The starting design is a 64-residue helical minibinder modelled against Immunity protein 30 from Pseudomonadota.

Target: MNRIDLINQLAAISQSDDIIELTAALIDSLSSSSPGVEMLDPILRFMESHPDWDFGLPGPLVHFVEKFYRRGYEEELLKSVQRRPTAHTAWMLNRIINGEKDAITKAKLIGVMQNASQNPSIDSATLERINHFLSLHQQ

Starting binder: MSFEKFETWKEFEEEYPSRRKYLRKYLKKIGLSEEEIEKARKMNFEELEDFIDKHSLPGSEEEQ

The predicted pose of the binder on its target:
């Protein structure tokens, strides 16, 4: 599966009760082709374009993207959050912050979350989620 | 369809039973017992997120 095939298959998924099963099946198919980090961008952009969709807790798309931790995932996620944060991508960023052991890097990532709260395109639900995550790091 | 509208994960799954299988499978994969999963089902949305984050972070999951 190449990037164009992935983009087309993502675009065919609708918000429905079956979205978790459909995204799981798509990820199974994608995973069988030994995908590289280049496949993260279309998945992240798909989630960005559907900020009110529920992709799970965290769900198949997030689980796939997070497998690239320390292999380019962090960079692609930060680009996505900076373009337009969503509840899912803000949670994904918060998970990176929680796992970060280097205090300087952790503070920089918290700063990205703070800047995301000021994004002019942010919706109110995403802002509430970001404020919740930020409150966890003040303690 | 949004979990935030329900008091607990259990109530959400009762309304949307098709979602039950994936999350339960995930929690079992990261090592939770059935008893721990039942406790998690009584959690609200924010509690469940924090719980998942304490038990599973990026790069901590083993591939099967």
């Amino acid at each position: 599966m190449n990037r164009i095939d992935l983009i087309n298959q993502l675009a065919a998924i609708s918000q429905s009760d079956d979205i978790i099963e459909l995204t799981a099946a798509l990820i199974d198919s994608l995973s069988s082709s030994s995908p590289g980090v280049e496949m993260l961008d279309p998945i992240l952009r798909f989630m960005e374009s559907h900020p009110d969709w529920d992709f799970g807790l965290p769900g198949p798309l997030v689980h796939f993207v997070e497998k690239f931790y320390r292999r380019g995932y962090e960079e692609e996620l930060l680009k996505s959050v900076q373009r337009r944060p969503t509840a899912h991508t803000a949670w994904m960023l918060n998970r990176i912050i929680n796992g970060e052991k280097d205090a300087i890097t952790k503070a920089k990532l918290i700063g990205v979350m703070q800047n995301a709260s000021q994004n002019p395109s942010i919706d109110s639900a995403t802002l509430e989620r970001i404020n919740h995550f930020l409150s966890l790091h003040q303690q | 369809m949004s979990f935030e509208k329900f008091e607990t994960w259990k109530e959400f799954e009762e309304e949307y039973p098709s979602r039950r299988k994936y999350l339960r499978k995930y929690l079992k994969k990261i090592g939770l017992s059935e008893e721990e999963i039942e406790k998690a089902r009584k959690m609200n949305f924010e509690e469940l997120e924090d719980f998942i984050d304490k038990h599973s972070l990026p790069g901590s999951e083993e591939e099967q």

The binder's second and fourth helices surround the target's loop residue L57, touching it with L23, F45, L48 and I52. On either side, binder R19 forms a salt bridge with target D54, while binder E49 and D53 pair with target R129 and R95. All structures and outcomes here come from a prediction model, so real binding may differ.

What happens with Y to E at position 22?

Result: The mutant is superior by the score and becomes the best design so far. In the second helix, tyrosine lies against target I20, A24, G59 and P60 and hydrogen-bonds to H63. Glutamate keeps only I20 but hydrogen-bonds to the backbone of target L57, which may anchor that loop. Binder W9 also gains contact with that leucine, and binder E46 pairs with target R129.

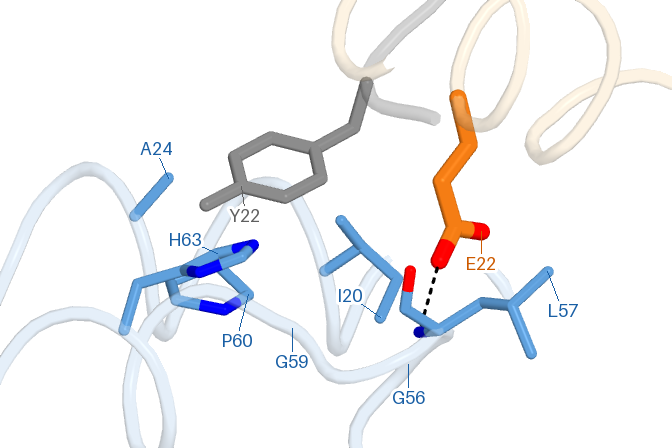
Y to E at position 22, with the old side chain gray, the new one orange, and target residues including I20, L57 and H63 blue. These views use one predicted model apiece and draw its polar contacts as dashes; the text counts only contacts that most of the models share.

How does K to E at position 5 fare?

Result: It is inferior by the score. Neither residue at this loop position steadily touches the target. Binder F3 gains contact with target L57, but E22 loses its hydrogen bond, suggesting an indirect effect.

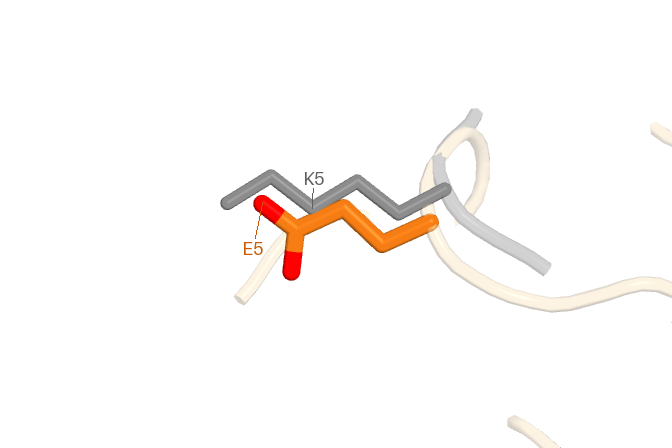
K to E at position 5, with no target residue near enough to draw.

What about F to H at position 12?

Result: By the score, this mutant is inferior. Phenylalanine in the first helix grazes target D54, whereas histidine hydrogen-bonds to it. That gain may be outweighed by binder W9 and E22 both losing hold of target L57.

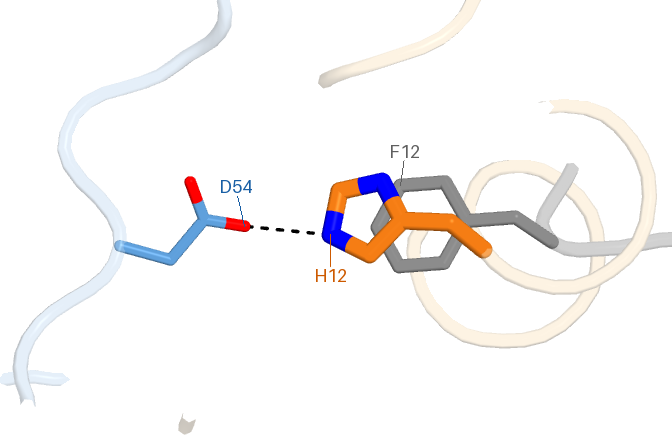
F to H at position 12, beside target D54.

What does E to K at position 49 do?

Result: The mutant is far inferior by the score. Glutamate in the fourth helix rests on target W91 and F133 and pairs with R129. Lysine yields no reliable placement, plausibly because its positive charge repels that arginine.

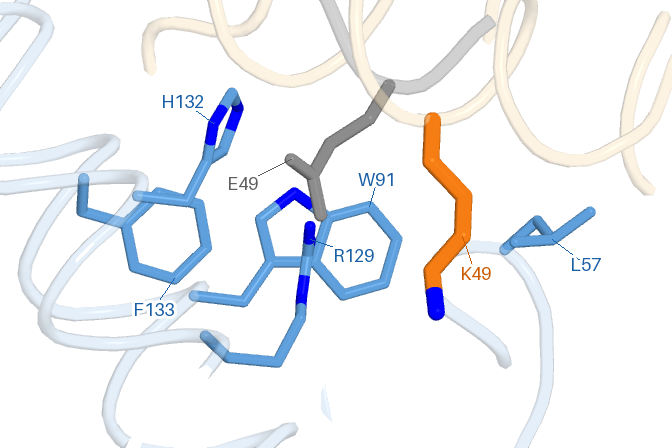
E to K at position 49, near target W91, R129 and F133.

And Y to R at position 26?

Result: This substitution is far inferior by the score. The second-helix tyrosine covers target P58 and H63, surfaces that probably suit a ring better than a flexible, charged chain. With arginine, the model cannot settle on an arrangement.

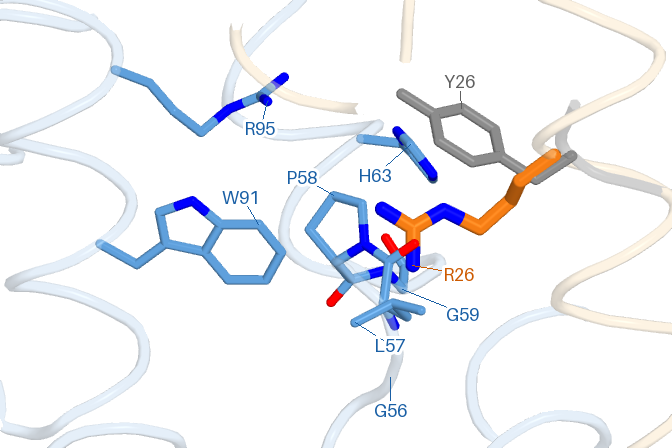
Y to R at position 26, overlaid on the earlier pose near target P58 and H63.

How does E to Q at position 49 compare?

Result: Superior by the score, it joins E22 in the best design so far. Glutamine stays on target W91, leaves F133 and replaces the R129 salt bridge with a hydrogen bond, while binder E46 settles against R129. Taken with the lysine mutant, this suggests that the site needs no negative charge but rejects a positive one.

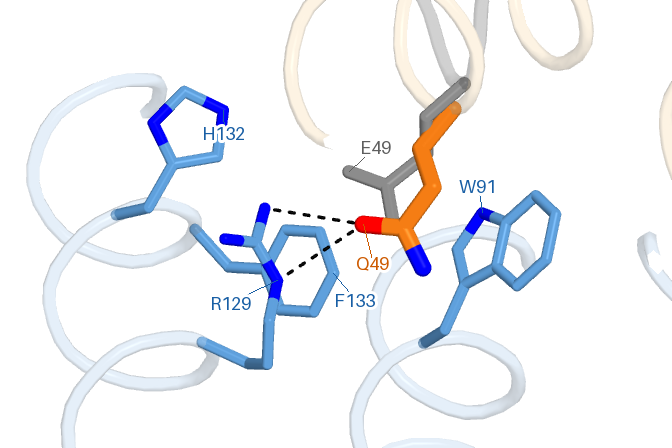
E to Q at position 49, near target W91 and R129.

What follows from M to S at position 1?

Result: The score rates it far inferior. The terminal methionine rests against target S16, and the shorter, polar serine leaves the complex uncertain. So modest a contact does not readily explain so large an effect.

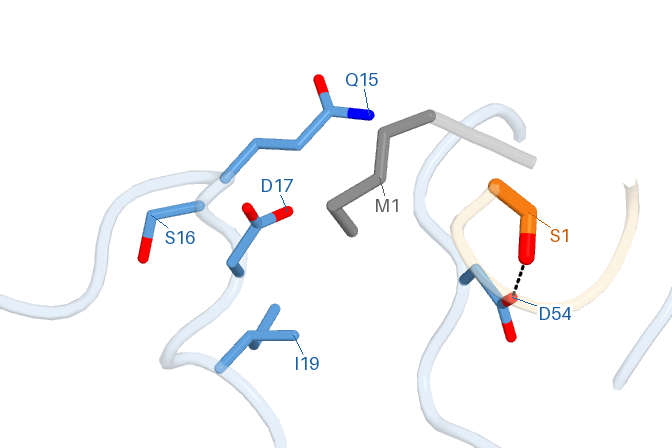
M to S at position 1, near target S16 and D17.

What about E to K at position 61?

Result: The mutant is superior by the score, and K61 is carried forward in the best design so far. This tail glutamate only brushes target H63 and R95, and lysine makes no lasting contact. The contacts leave the gain unexplained.

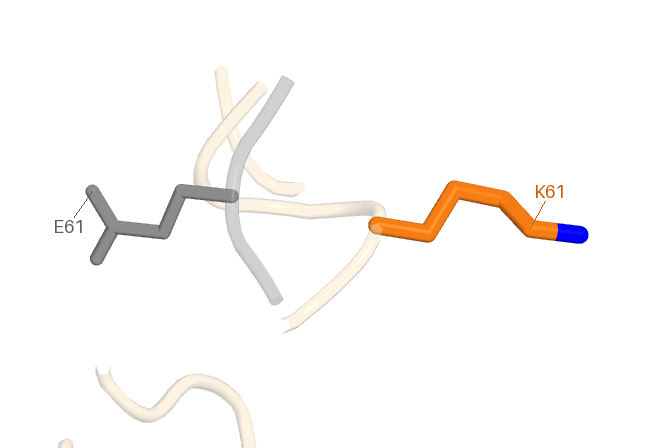
E to K at position 61, with the old binder overlaid on the new pose and no target residue near enough to draw.

How does L to I at position 23 turn out?

Result: It is inferior by the score. Isoleucine in the second helix meets target L57 more fully than leucine does. However, binder W9 loses that contact and S18 loses its hydrogen bond to the target's D17 backbone, perhaps because the branched side chain shifts its neighbours.

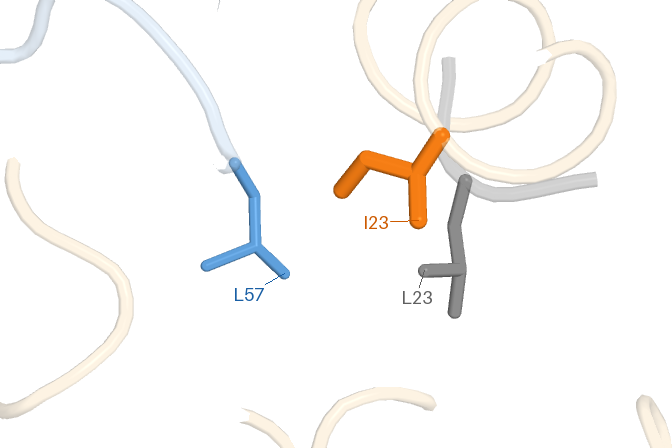
L to I at position 23, beside target L57.

What happens with L to G at the binder's own position 57?

Result: By the score, it is far inferior. This loop leucine lies along target R95 and N98, while glycine scarcely reaches R95. Binder W9, E22 and L48 also release target L57, so the lost bulk and added flexibility may unsettle the wider interface.

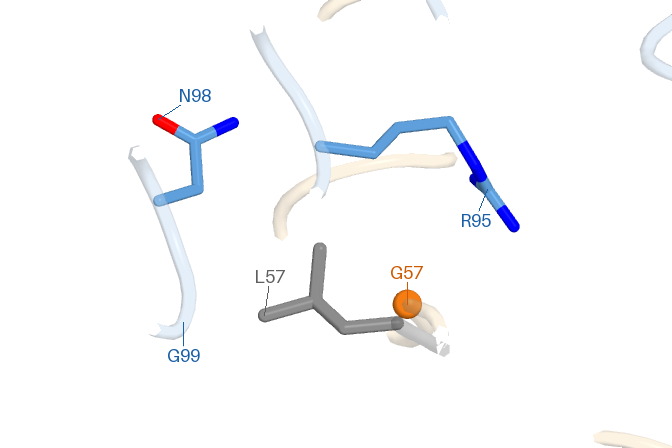
L to G at binder position 57, near target R95 and N98.

And L to Y at binder position 57?

Result: This mutant is inferior by the score. Tyrosine touches target G99 instead of R95 and N98, and binder M1 and S18 lose target D17. Leucine's size and shape seem to fit better than either replacement.

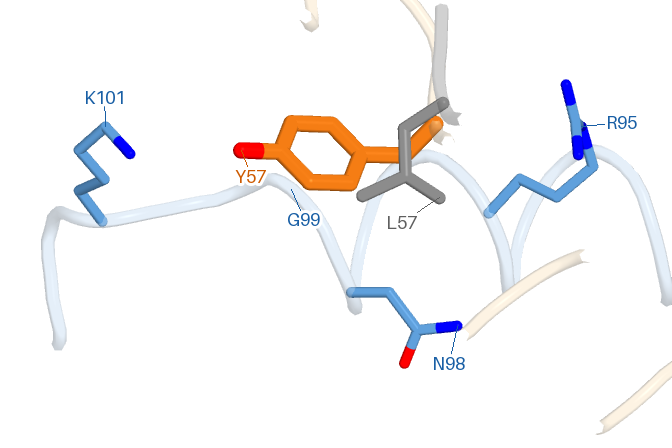
L to Y at binder position 57, near target R95, N98 and G99.

What does R to F at position 19 do?

Result: The substitution is far inferior by the score. Both second-helix residues touch target I20, but phenylalanine merely rests against D54 where arginine forms a salt bridge. Leaving that acid without its partner is the likely cost.

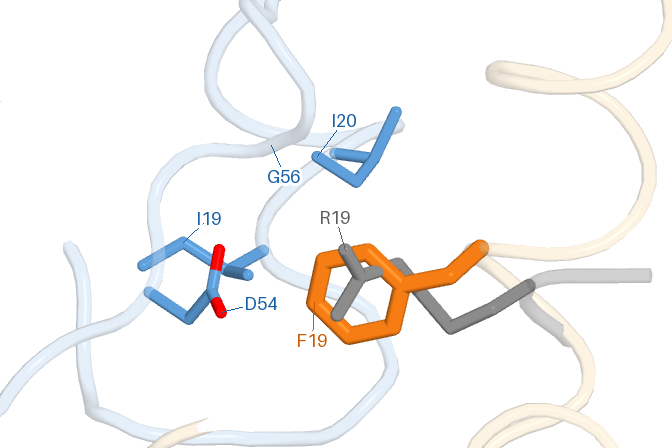
R to F at position 19, near target I20 and D54.

How does E to R at position 46 fare?

Result: The score finds it inferior. Glutamate in the fourth helix touches target H132 and pairs with R129. Arginine keeps H132 and pairs with target E128 instead, but sits near R129, where repulsion may offset the gain. Binder W9 and L48 also lose target L57.

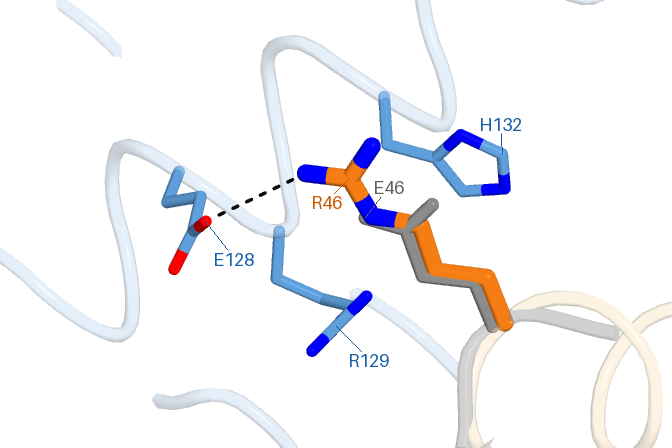
E to R at position 46, near target E128, R129 and H132.

What about G to L at position 59?

Result: It is far inferior by the score. The binder's loop glycine just grazes target Y69, and leucine gives no dependable pose. The loop may need glycine's small size or backbone freedom.

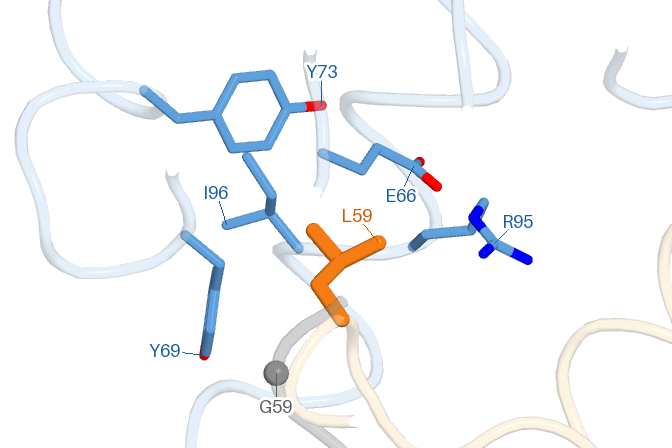
G to L at position 59, near target E66, Y69 and R95.

What follows from F to E at position 45?

Result: By the score, the mutant is far inferior. The fourth-helix phenylalanine lies against target R129. Glutamate could in principle pair with that arginine, yet no trustworthy complex emerges, suggesting that the ring's bulk matters to the contact or the binder's fold.

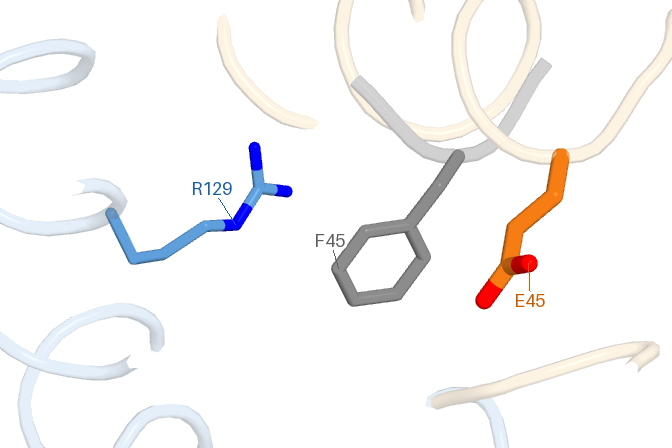
F to E at position 45, beside target R129.

How does L to F at position 23 compare?

Result: It is about level by the score and is not kept. Like isoleucine, phenylalanine makes fuller contact with target L57, but here no other contacts are lost. Extra packing at this position apparently adds little.

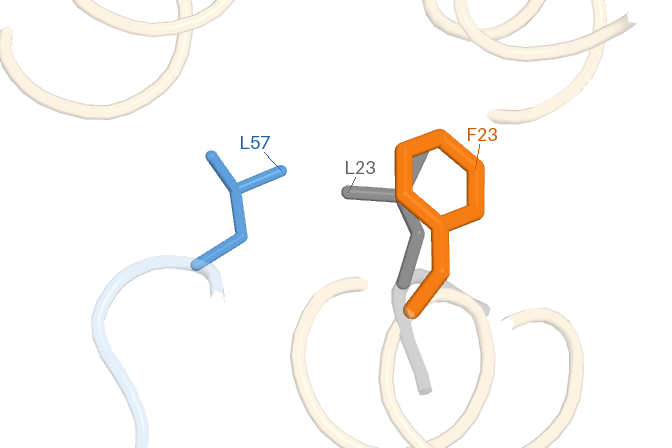
L to F at position 23, beside target L57.

What happens with I to V at position 52?

Result: The mutant is far inferior by the score. Isoleucine in the fourth helix spans target L57 and W91, while valine, one carbon smaller, reaches only W91. Binder W9 and E22 also lose target L57, consistent with a loosened pocket.

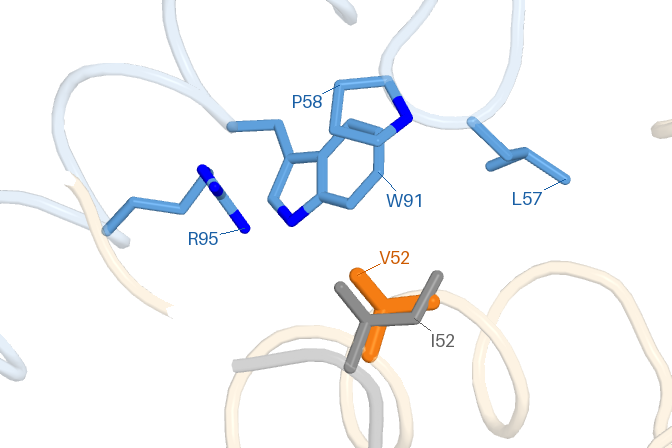
I to V at position 52, near target L57 and W91.

And L to A at position 48?

Result: This substitution is far inferior by the score. The fourth-helix leucine presses on target L57, which alanine fails to reach. Binder Y26 and K29 gain contacts while S18 and E22 lose their hydrogen bonds, suggesting that the binder shifts around the gap.

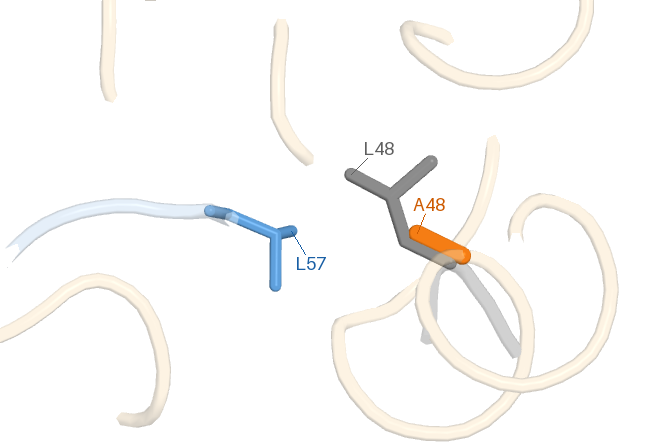
L to A at position 48, beside target L57.

What does I to S at position 52 do?

Result: The score judges it far inferior. Small, polar serine replaces the hydrophobic link between target L57 and W91, and the binder's placement becomes uncertain. As with valine, too little nonpolar bulk is the probable cause.

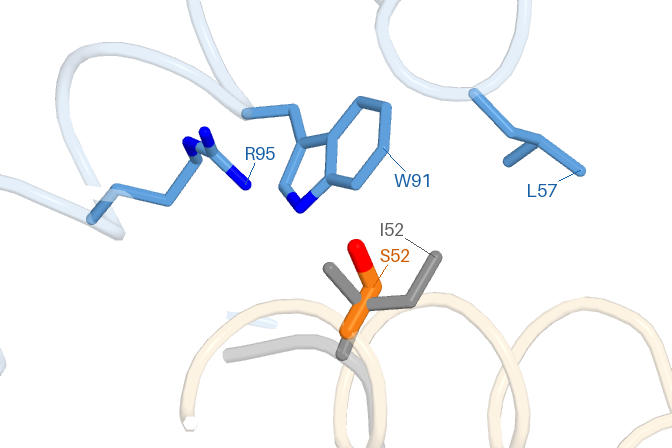
I to S at position 52, near target L57, W91 and R95.

The best design overall combines Y to E at position 22, E to Q at position 49 and E to K at position 61. It is far superior to the start by the score, with a confidently predicted interface.

Final binder: MSFEKFETWKEFEEEYPSRRKELRKYLKKIGLSEEEIEKARKMNFEELQDFIDKHSLPGSKEEQ

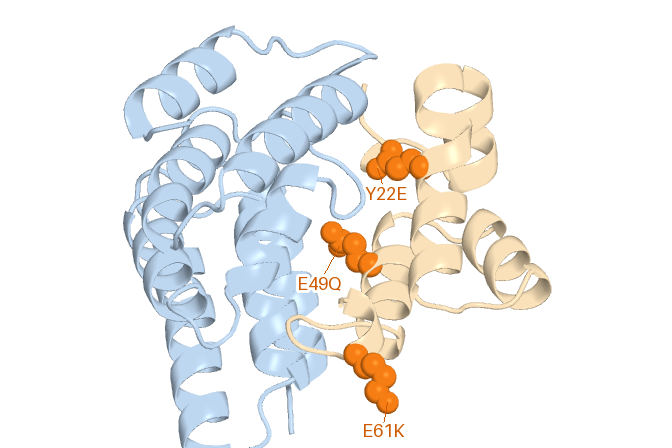
The final complex, with the target pale blue, the binder pale orange and the substituted side chains as orange spheres.

The predictions favor a binder that encloses target L57 with hydrophobic W9, L48 and I52 and hydrogen-bonds to its backbone through E22. Around that centre, they favor positive R19 opposite target D54, aromatic Y26 over target P58 and H63, and the binder's own leucine 57 along target R95 and N98. Near target R129 and W91, the preferred binder residues are aromatic F45, acidic E46 and neutral, polar Q49. Binder D53 contacts target W91 and R95 in both the starting and final designs, though no mutant tests it. For less clear reasons, the predictions also prefer binder M1, K5, F12 and K61.

They disfavor shrinking binder positions 48, 52 or 57, placing positive charge near target R129, and adding bulk at binder G59. A new local contact tends not to help when the hold on target L57 or D17 slips elsewhere.